The target is the ferrous iron transporter FeoA-like domain-containing protein from Verrucomicrobiaceae.

Target sequence: MSNLALHLERDSALTLSQASTGCDFQIRAVDGPACRQLRDIGFCEQMRVRKLTNGRNMLCTVCGTRLALSKDLADQIQVIPA

Starting antibody Fv, numbered sequentially along each chain: VH: QVQLVQSGPEVKKPGTSMKISCKASGFPITELSIQWVRQARGQRLEWIGWIEIGSGETNYAQKFQERVTITRDMSTSTAYMELSSLRSEDTAVYYCAAEADALYDRDYWGQGTLVTVSS VL: DIQMTQSPSSLSASVGDRVTITCRASQSVLSSINWYQQKPGRAPKLLIYANSKLESGVPSRFSGSGSGTDFTLTISSLQPEDFATYYCQQVFVFPMTFGQGTKLEIK

Backbone model:
Amino acid sequence: MSNLALHLERDSALTLSQASTGCDFQIRAVDGPACRQLRDIGFCEQMRVRKLTNGRNMLCTVCGTRLALSKDLADQIQVIPA
Amino acid sequence: QVQLVQSGPEVKKPGTSMKISCKASGFPITELSIQWVRQARGQRLEWIGWIEIGSGETNYAQKFQERVTITRDMSTSTAYMELSSLRSEDTAVYYCAAEADALYDRDYWGQGTLVTVSS
Amino acid sequence: DIQMTQSPSSLSASVGDRVTITCRASQSVLSSINWYQQKPGRAPKLLIYANSKLESGVPSRFSGSGSGTDFTLTISSLQPEDFATYYCQQVFVFPMTFGQGTKLEIK
Repeated sequence: MSNLALHLERDSALTLSQASTGCDFQIRAVDGPACRQLRDIGFCEQMRVRKLTNGRNMLCTVCGTRLALSKDLADQIQVIPA
Repeated sequence: QVQLVQSGPEVKKPGTSMKISCKASGFPITELSIQWVRQARGQRLEWIGWIEIGSGETNYAQKFQERVTITRDMSTSTAYMELSSLRSEDTAVYYCAAEADALYDRDYWGQGTLVTVSS
Repeated sequence: DIQMTQSPSSLSASVGDRVTITCRASQSVLSSINWYQQKPGRAPKLLIYANSKLESGVPSRFSGSGSGTDFTLTISSLQPEDFATYYCQQVFVFPMTFGQGTKLEIK
């Protein structure tokens, strides 16, 4: 528990596509060609995200909304365990 | 080697229900999402609903919300779609389609099930 | 619900032609678009996912482009086996709606 909460280092962050389903994560960074668009729909630094499914289209919950992201989009979102 | 096999064609009377099975073989179903889609003759593909197999969570298109139930049986690797209060307009080919998890990186469709609702 | 509108509804073309089919979403779906080919009596076949990524085994003459609300499927040099109906599907939010289809016929 505490080890996951203490890992605030960007170097150890996962992408959302690498994140485990069913776990809560915090967004560390959004970097890439779609970053502005991703932030506009709720993928902002410090926001909580929960990944629901794997696959080509990864269903996730952010800001109370369920959205599907392609792997290319999910790879632009860096997360850490919440 | 991975495939989805659907139950055979059905002929139904208006006002009854139908239930289609969709059995996955060649991979574990527990990490899949299954969408259900239908197509009337000469018409567009119509999304009906979806299930995440591991949790059993569902989402239905509003048009079908009051009449459709999507379920699964993890012990038999089978998803089901039931549509009640059938009408002639429900005559269509019904498909299940799965998105494999990232390790498989493929999209799979069942062969389709013709459901005919008449007289 | 997000409406997906394809253009044209049908077109005729000859083998060797370059063909483009467009799909417009009523609101942004980012890059969450699939393209399918369907032949009569068959299930749809995925061609393109995530807007521009080719499904395994799909010939490189197929390509997808666009973003946000406007998307294009291109076939660079038509082959006889490409005469079929093509559908876009947004896979961004529920319900994951399809376009009405584009029937591609031999001229």

The structures and binding changes here are all computed, not measured.

The first variant is heavy-chain D101L in CDR-H3, where the aspartate only grazes target G55. It is predicted to destabilize the complex relative to the starting design, which remains the reference. The model cannot place the variant reliably, and such a faint original contact does little to explain the loss.

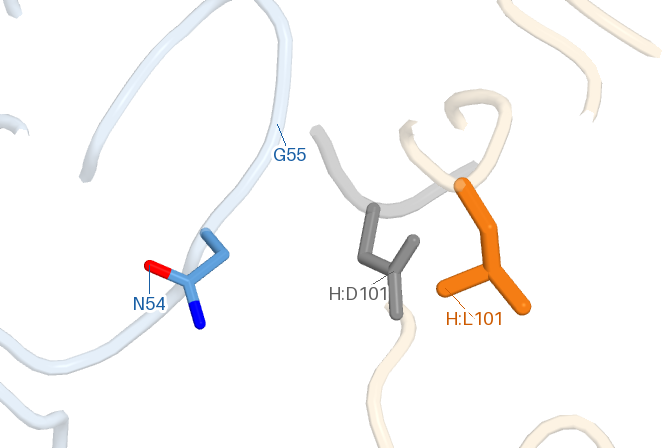
Heavy-chain D101L near target N54 and G55, with the old side chain gray, the new one orange and target residues blue. These views use one predicted model apiece and draw its polar contacts as dashes; the description keeps to bonds found in a majority of the models.

Light-chain Y49S+V93L changes a framework tyrosine lying against target R56 and a CDR-L3 valine resting on target L67. This variant is predicted to associate less readily than the reference, and has no dependable pose. Serine cannot offer arginine the broad face of an aromatic ring, which may be the cost, though V93L could also contribute.

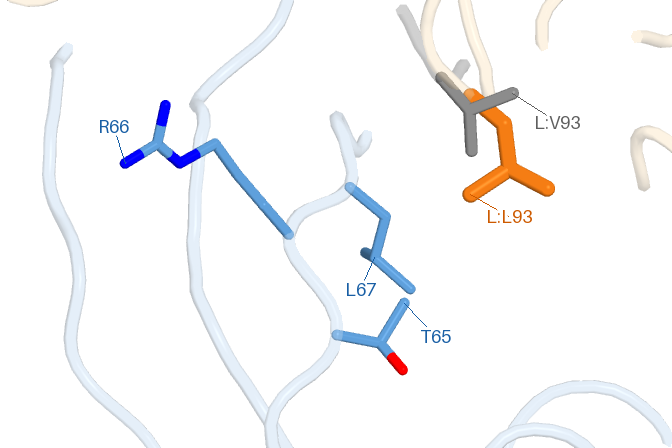
Light-chain V93L beside target T65, R66 and L67.

Next is heavy-chain A102E with light-chain F92N. The CDR-H3 alanine has no lasting contact, while the CDR-L3 phenylalanine meets target I41 and L67 and makes a backbone-to-backbone hydrogen bond with target A68. Predicted binding is roughly preserved, and the reference stays. The glutamate finds no partner, and the asparagine loses the packing but keeps the hydrogen bond, suggesting that the ring is dispensable.

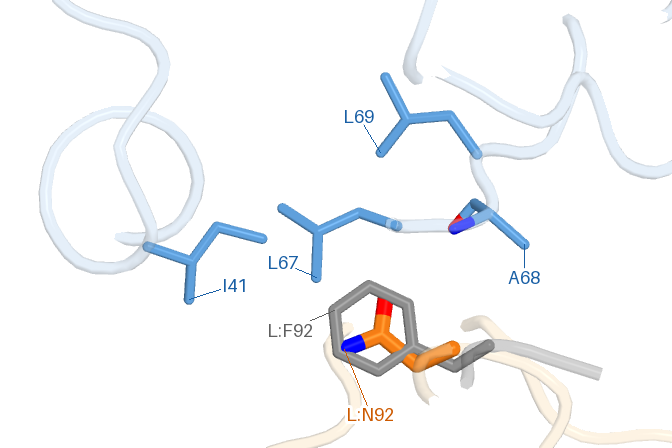
Light-chain F92N with target I41, L67, A68 and L69.

Heavy-chain D101N turns the aspartate that grazes target G55 into its neutral amide. The substitution weakens predicted binding and leaves the pose uncertain. An effect on the conformation of CDR-H3 is conceivable, but the contacts offer no explanation.

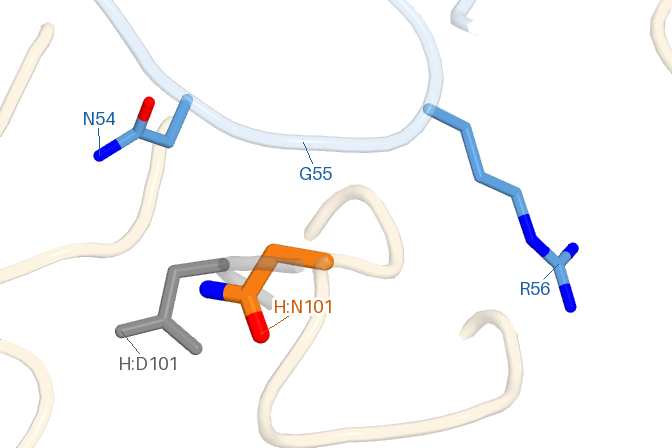
Heavy-chain D101N near target N54, G55 and R56.

Heavy-chain R106K comes with light-chain S31K+Y49N+F92L. The CDR-H3 arginine brushes target R56, and the CDR-L1 serine brushes target S70 and L73. The tyrosine supports target R56, and the phenylalanine covers target I41 and L67. Together the substitutions are expected to destabilize the complex. No reliable pose emerges, so lost tyrosine packing is only a suspect, and no single substitution can be judged.

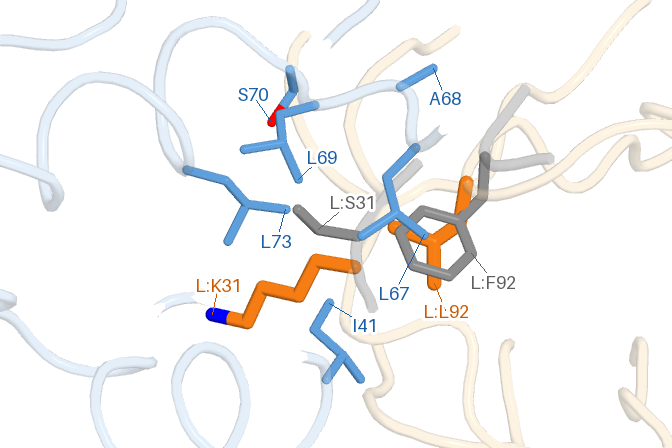
Light-chain S31K+F92L with target I41, L67, A68, S70 and L73.

Light-chain K53R+M96F alters a CDR-L2 lysine salt-bridged to target D72 and a CDR-L3 methionine that scarcely reaches target A68. The variant is predicted to associate more readily and becomes the reference. Arginine keeps both the salt bridge and the packing on target D72, while phenylalanine now sits against target A68. A rigid ring plausibly fills the space beside that small alanine better, although either substitution could supply the gain.

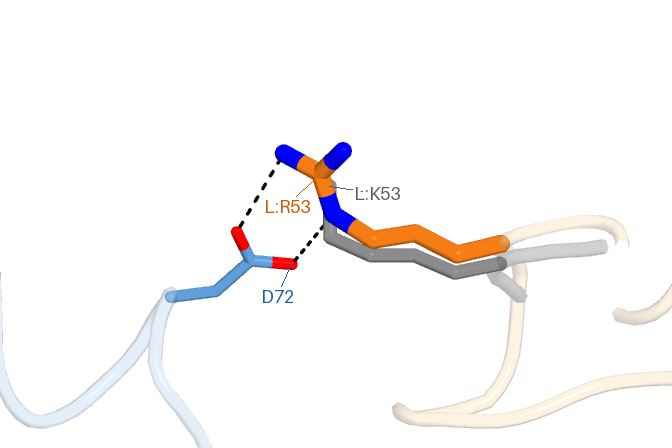
Light-chain K53R opposite target D72.

Heavy-chain R106D with light-chain R53N+V91W+F92V changes residues that respectively brush target R56, pair with target D72, rest on target N57 and cover target I41, L67 and L69. Predicted binding is severely impaired, and the pose is unresolved. Removing the salt-bridging charge and forcing a bulky tryptophan into CDR-L3 are both plausible causes.

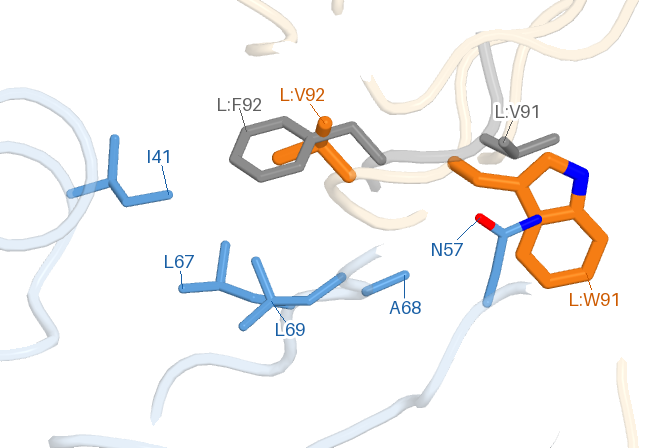
Light-chain V91W+F92V with target I41, N57, L67, A68 and L69.

Now take heavy-chain E57D+E99L with light-chain Y49D+F92I. Heavy-chain E57 in CDR-H2 pairs with target R66, and heavy-chain E99 in CDR-H3 hydrogen-bonds to target R56 and N57. The two aromatics lie on target R56 and the patch around target I41. The combination greatly weakens predicted binding. There is no trustworthy pose, but leucine cannot reproduce glutamate's side-chain hydrogen bonds, so the hold on that target loop probably suffers.

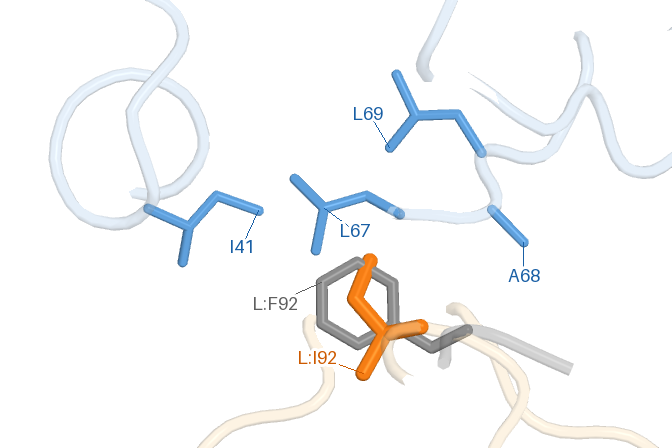
Light-chain F92I beside target I41, L67, A68 and L69.

Heavy-chain S33V+E99L with light-chain L30Y+F92A revisits the CDR-H3 glutamate and the same phenylalanine. It also replaces a CDR-H1 serine skimming target T53 and a CDR-L1 leucine against target Q37 and L73. The modelled complex is strongly destabilized, with no settled pose. Lost hydrogen bonds may again matter, as may crowding of the target helices by tyrosine.

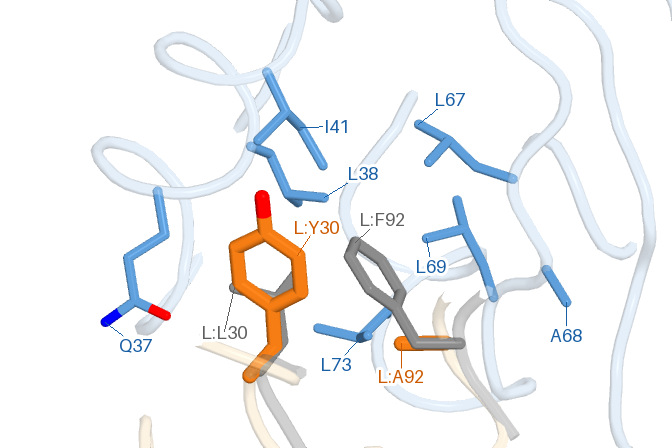
Light-chain L30Y+F92A laid onto the earlier design's pose, near target Q37, I41, L67 and L73.

Light-chain F92L alone replaces the ring that lies across target I41, L67 and L69. This variant is predicted to associate far more readily and becomes the reference. Leucine retains the contact with target I41 and the backbone bond to target A68, while light-chain L30 gains packing on target L38 and I41. The smaller side chain probably lets its neighbor settle against the helix. The same substitution appeared in an earlier losing combination, which shows how little a group says about each member.

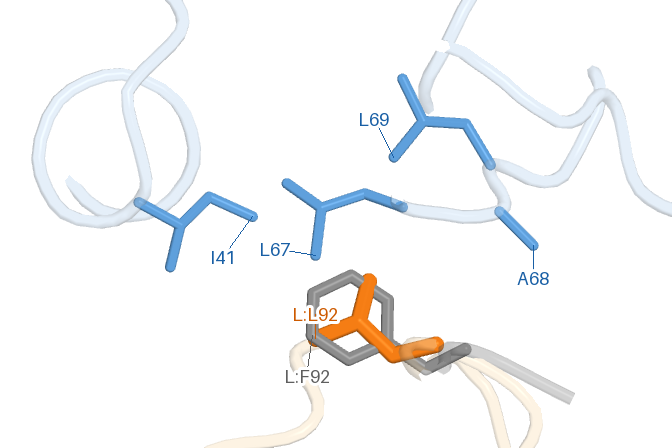
Light-chain F92L with target I41, L67, A68 and L69.

Light-chain R53D reverses the charge of the residue paired with target D72. Computed binding is severely impaired. Two carboxylates now sit close together, and light-chain L30 also loses contact with target I41. Trading attraction for repulsion is the likely reason.

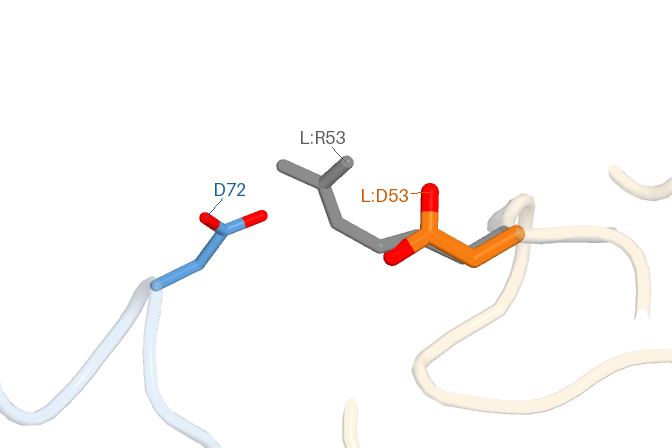
Light-chain R53D opposite target D72.

Heavy-chain E52D+D101P with light-chain L30I changes a CDR-H2 glutamate on target T53, the aspartate near target G55, and the leucine against target Q37, L38, I41 and L73. The set improves predicted binding and is carried forward. The shorter acid still reaches target T53, proline has no steady contact in this model, and isoleucine keeps target Q37 and L73. These contacts don't explain the gain. Proline might stiffen CDR-H3 as leucine and asparagine cannot, but its effect is not isolated.

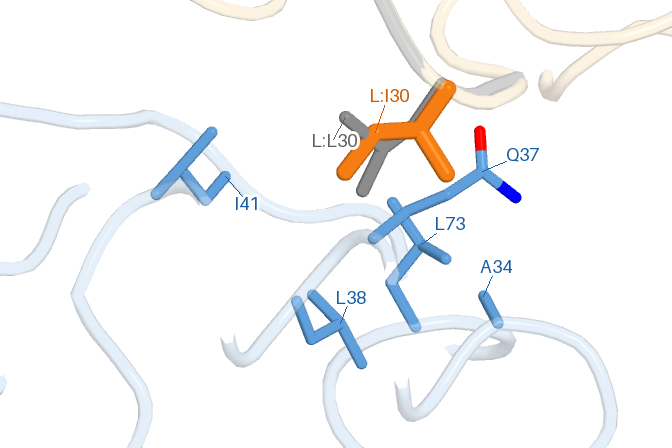
Light-chain L30I among target A34, Q37, L38, I41 and L73.

In heavy-chain T30S+R106K+D107E with light-chain V93S, the CDR-H1 threonine has no steady partner, the two CDR-H3 residues skim target R56, and the valine rests on target L67. The substitutions are predicted to stabilize the complex, and all join the reference. The heavy-chain positions keep much the same contacts, while light-chain S93 only brushes target R66 and L67, so the source of the benefit is unclear.

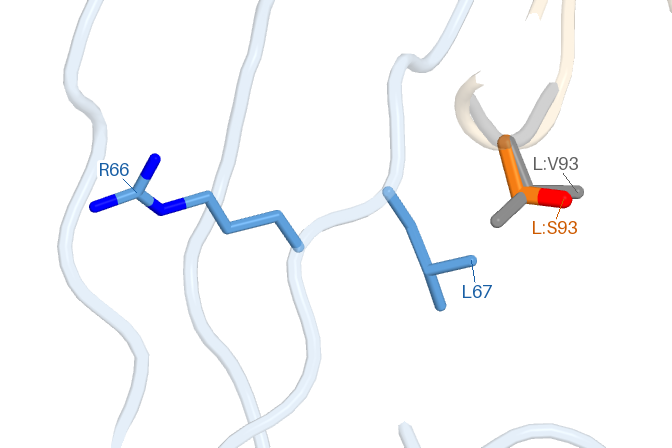
Light-chain V93S beside target R66 and L67.

Light-chain S28P+Y49W+F96L changes a CDR-L1 serine grazing target Q37, the tyrosine on target R56 and the phenylalanine on target A68. The variant is expected to associate far less readily than the reference. Tryptophan still lies against target R56, but neither proline nor leucine holds a contact. Losing the ring on target A68 is a reasonable explanation, though the other substitutions may share the blame.

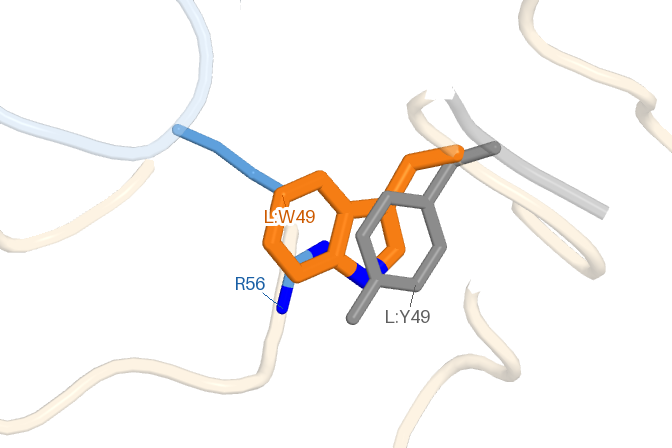
Light-chain Y49W next to target R56.

Heavy-chain E57N puts a neutral amide in place of the glutamate salt-bridged to target R66. Predicted binding is essentially preserved, and the reference keeps its glutamate. Asparagine makes no lasting contact, so the bridge seems worth little, perhaps because its attraction barely repays the cost of stripping water from both charges.

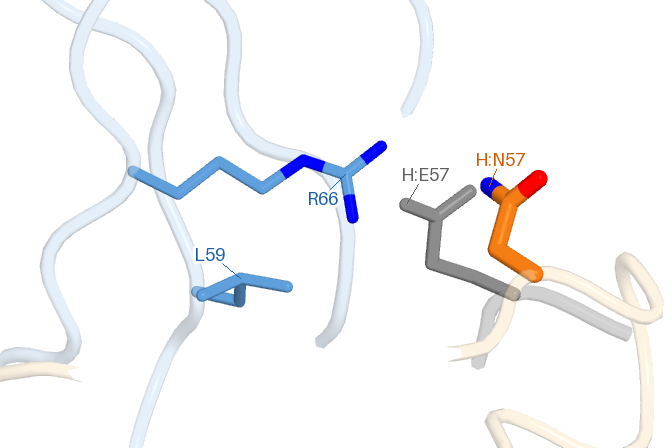
Heavy-chain E57N near target L59 and R66.

Light-chain I30T+R53Y+F94W replaces the isoleucine that now meets target Q37, L38 and L73, the arginine paired with target D72, and a CDR-L3 phenylalanine on target L59. It sharply weakens predicted binding, and the pose cannot be trusted. A more polar residue against the helices, a missing positive charge and a larger ring could each contribute.

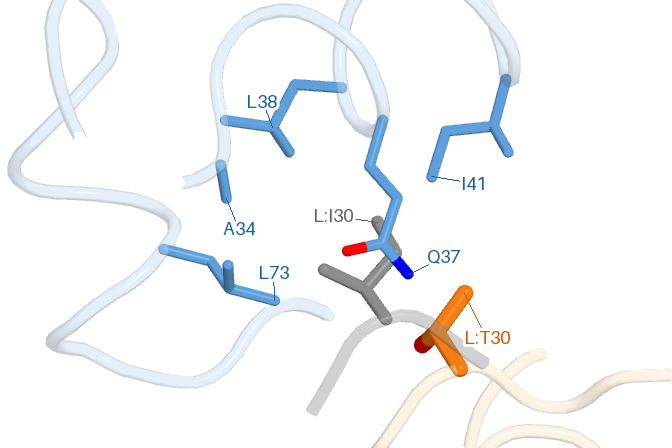
Light-chain I30T among target A34, Q37, L38, I41 and L73.

Heavy-chain E57N+P101D with light-chain R53N+S93V changes the partners of target R66 and D72, the proline that now rests on target N54, and the serine skimming target R66 and L67. The complex is predicted to be destabilized. Both salt bridges disappear, while aspartate still meets target N54 and valine grazes target L67. Since heavy-chain E57N alone is about neutral, the bridge to target D72 looks the costlier loss, although the two reversions may also count.

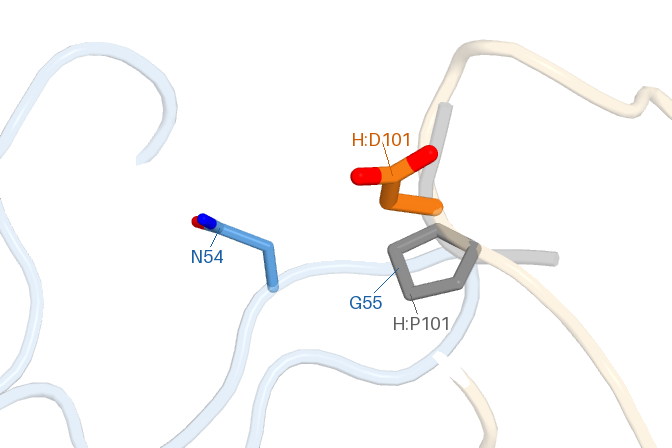
Heavy-chain P101D near target N54 and G55.

Heavy-chain D52V+K106N with light-chain I30P alters the aspartate on target T53, the lysine brushing target R56, and the isoleucine against target Q37, L38 and L73. This variant is predicted to associate far less readily. Valine and asparagine keep the old contacts, but proline misses target L38, and heavy-chain W50 loses target T53 and L59. Light-chain S31 gains a backbone hydrogen bond to target S70 and packing on target L73, and heavy-chain E57 presses on target R66. The binder seems to shift, giving up more than it recovers.

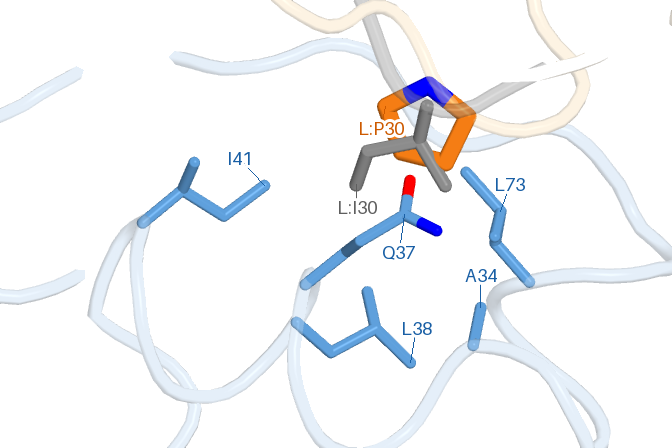
Light-chain I30P among target A34, Q37, L38, I41 and L73.

The best design overall carries heavy-chain T30S+E52D+D101P+R106K+D107E and light-chain L30I+K53R+F92L+V93S+M96F. It is predicted to bind far better than the start, with a confidently modelled interface.

Final sequence: VH: QVQLVQSGPEVKKPGTSMKISCKASGFPISELSIQWVRQARGQRLEWIGWIDIGSGETNYAQKFQERVTITRDMSTSTAYMELSSLRSEDTAVYYCAAEAPALYDKEYWGQGTLVTVSS VL: DIQMTQSPSSLSASVGDRVTITCRASQSVISSINWYQQKPGRAPKLLIYANSRLESGVPSRFSGSGSGTDFTLTISSLQPEDFATYYCQQVLSFPFTFGQGTKLEIK

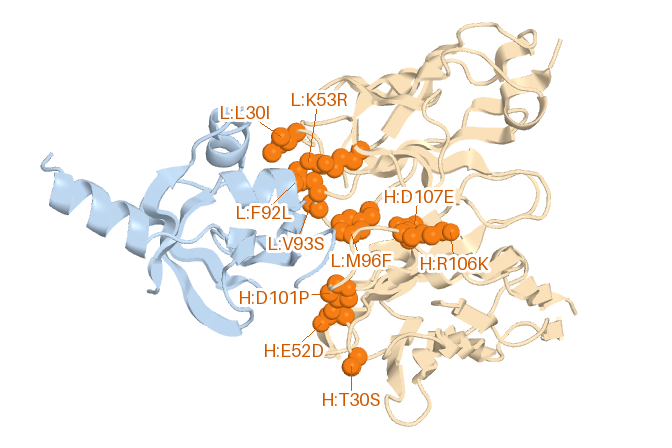
The whole final complex, with the target pale blue, the binder pale orange and side chains that differ from the start as orange spheres.

The predictions most clearly favor leucine at light-chain 92, touching target I41 while its backbone bonds to target A68, and a positive side chain at light-chain 53 facing target D72. With less direct evidence, they favor an aliphatic residue at light-chain 30 against the target helices, phenylalanine at light-chain 96 on target A68, and the rings of heavy-chain W50 and light-chain F94 on target L59.

Around target R56 and N57, the favored arrangement combines polar partners with close packing. Heavy-chain E99 and Y104 supply hydrogen bonds, light-chain E55 a salt bridge, and light-chain Y49 and V91 surfaces to rest against. The bridge from heavy-chain E57 to target R66 appears optional.

The predictions argue against an acid at light-chain 53 and against leucine or asparagine at heavy-chain 101. Judging only from combinations, they also discourage leucine at heavy-chain 99, small polar residues at light-chain 49, and tyrosine, threonine or proline at light-chain 30.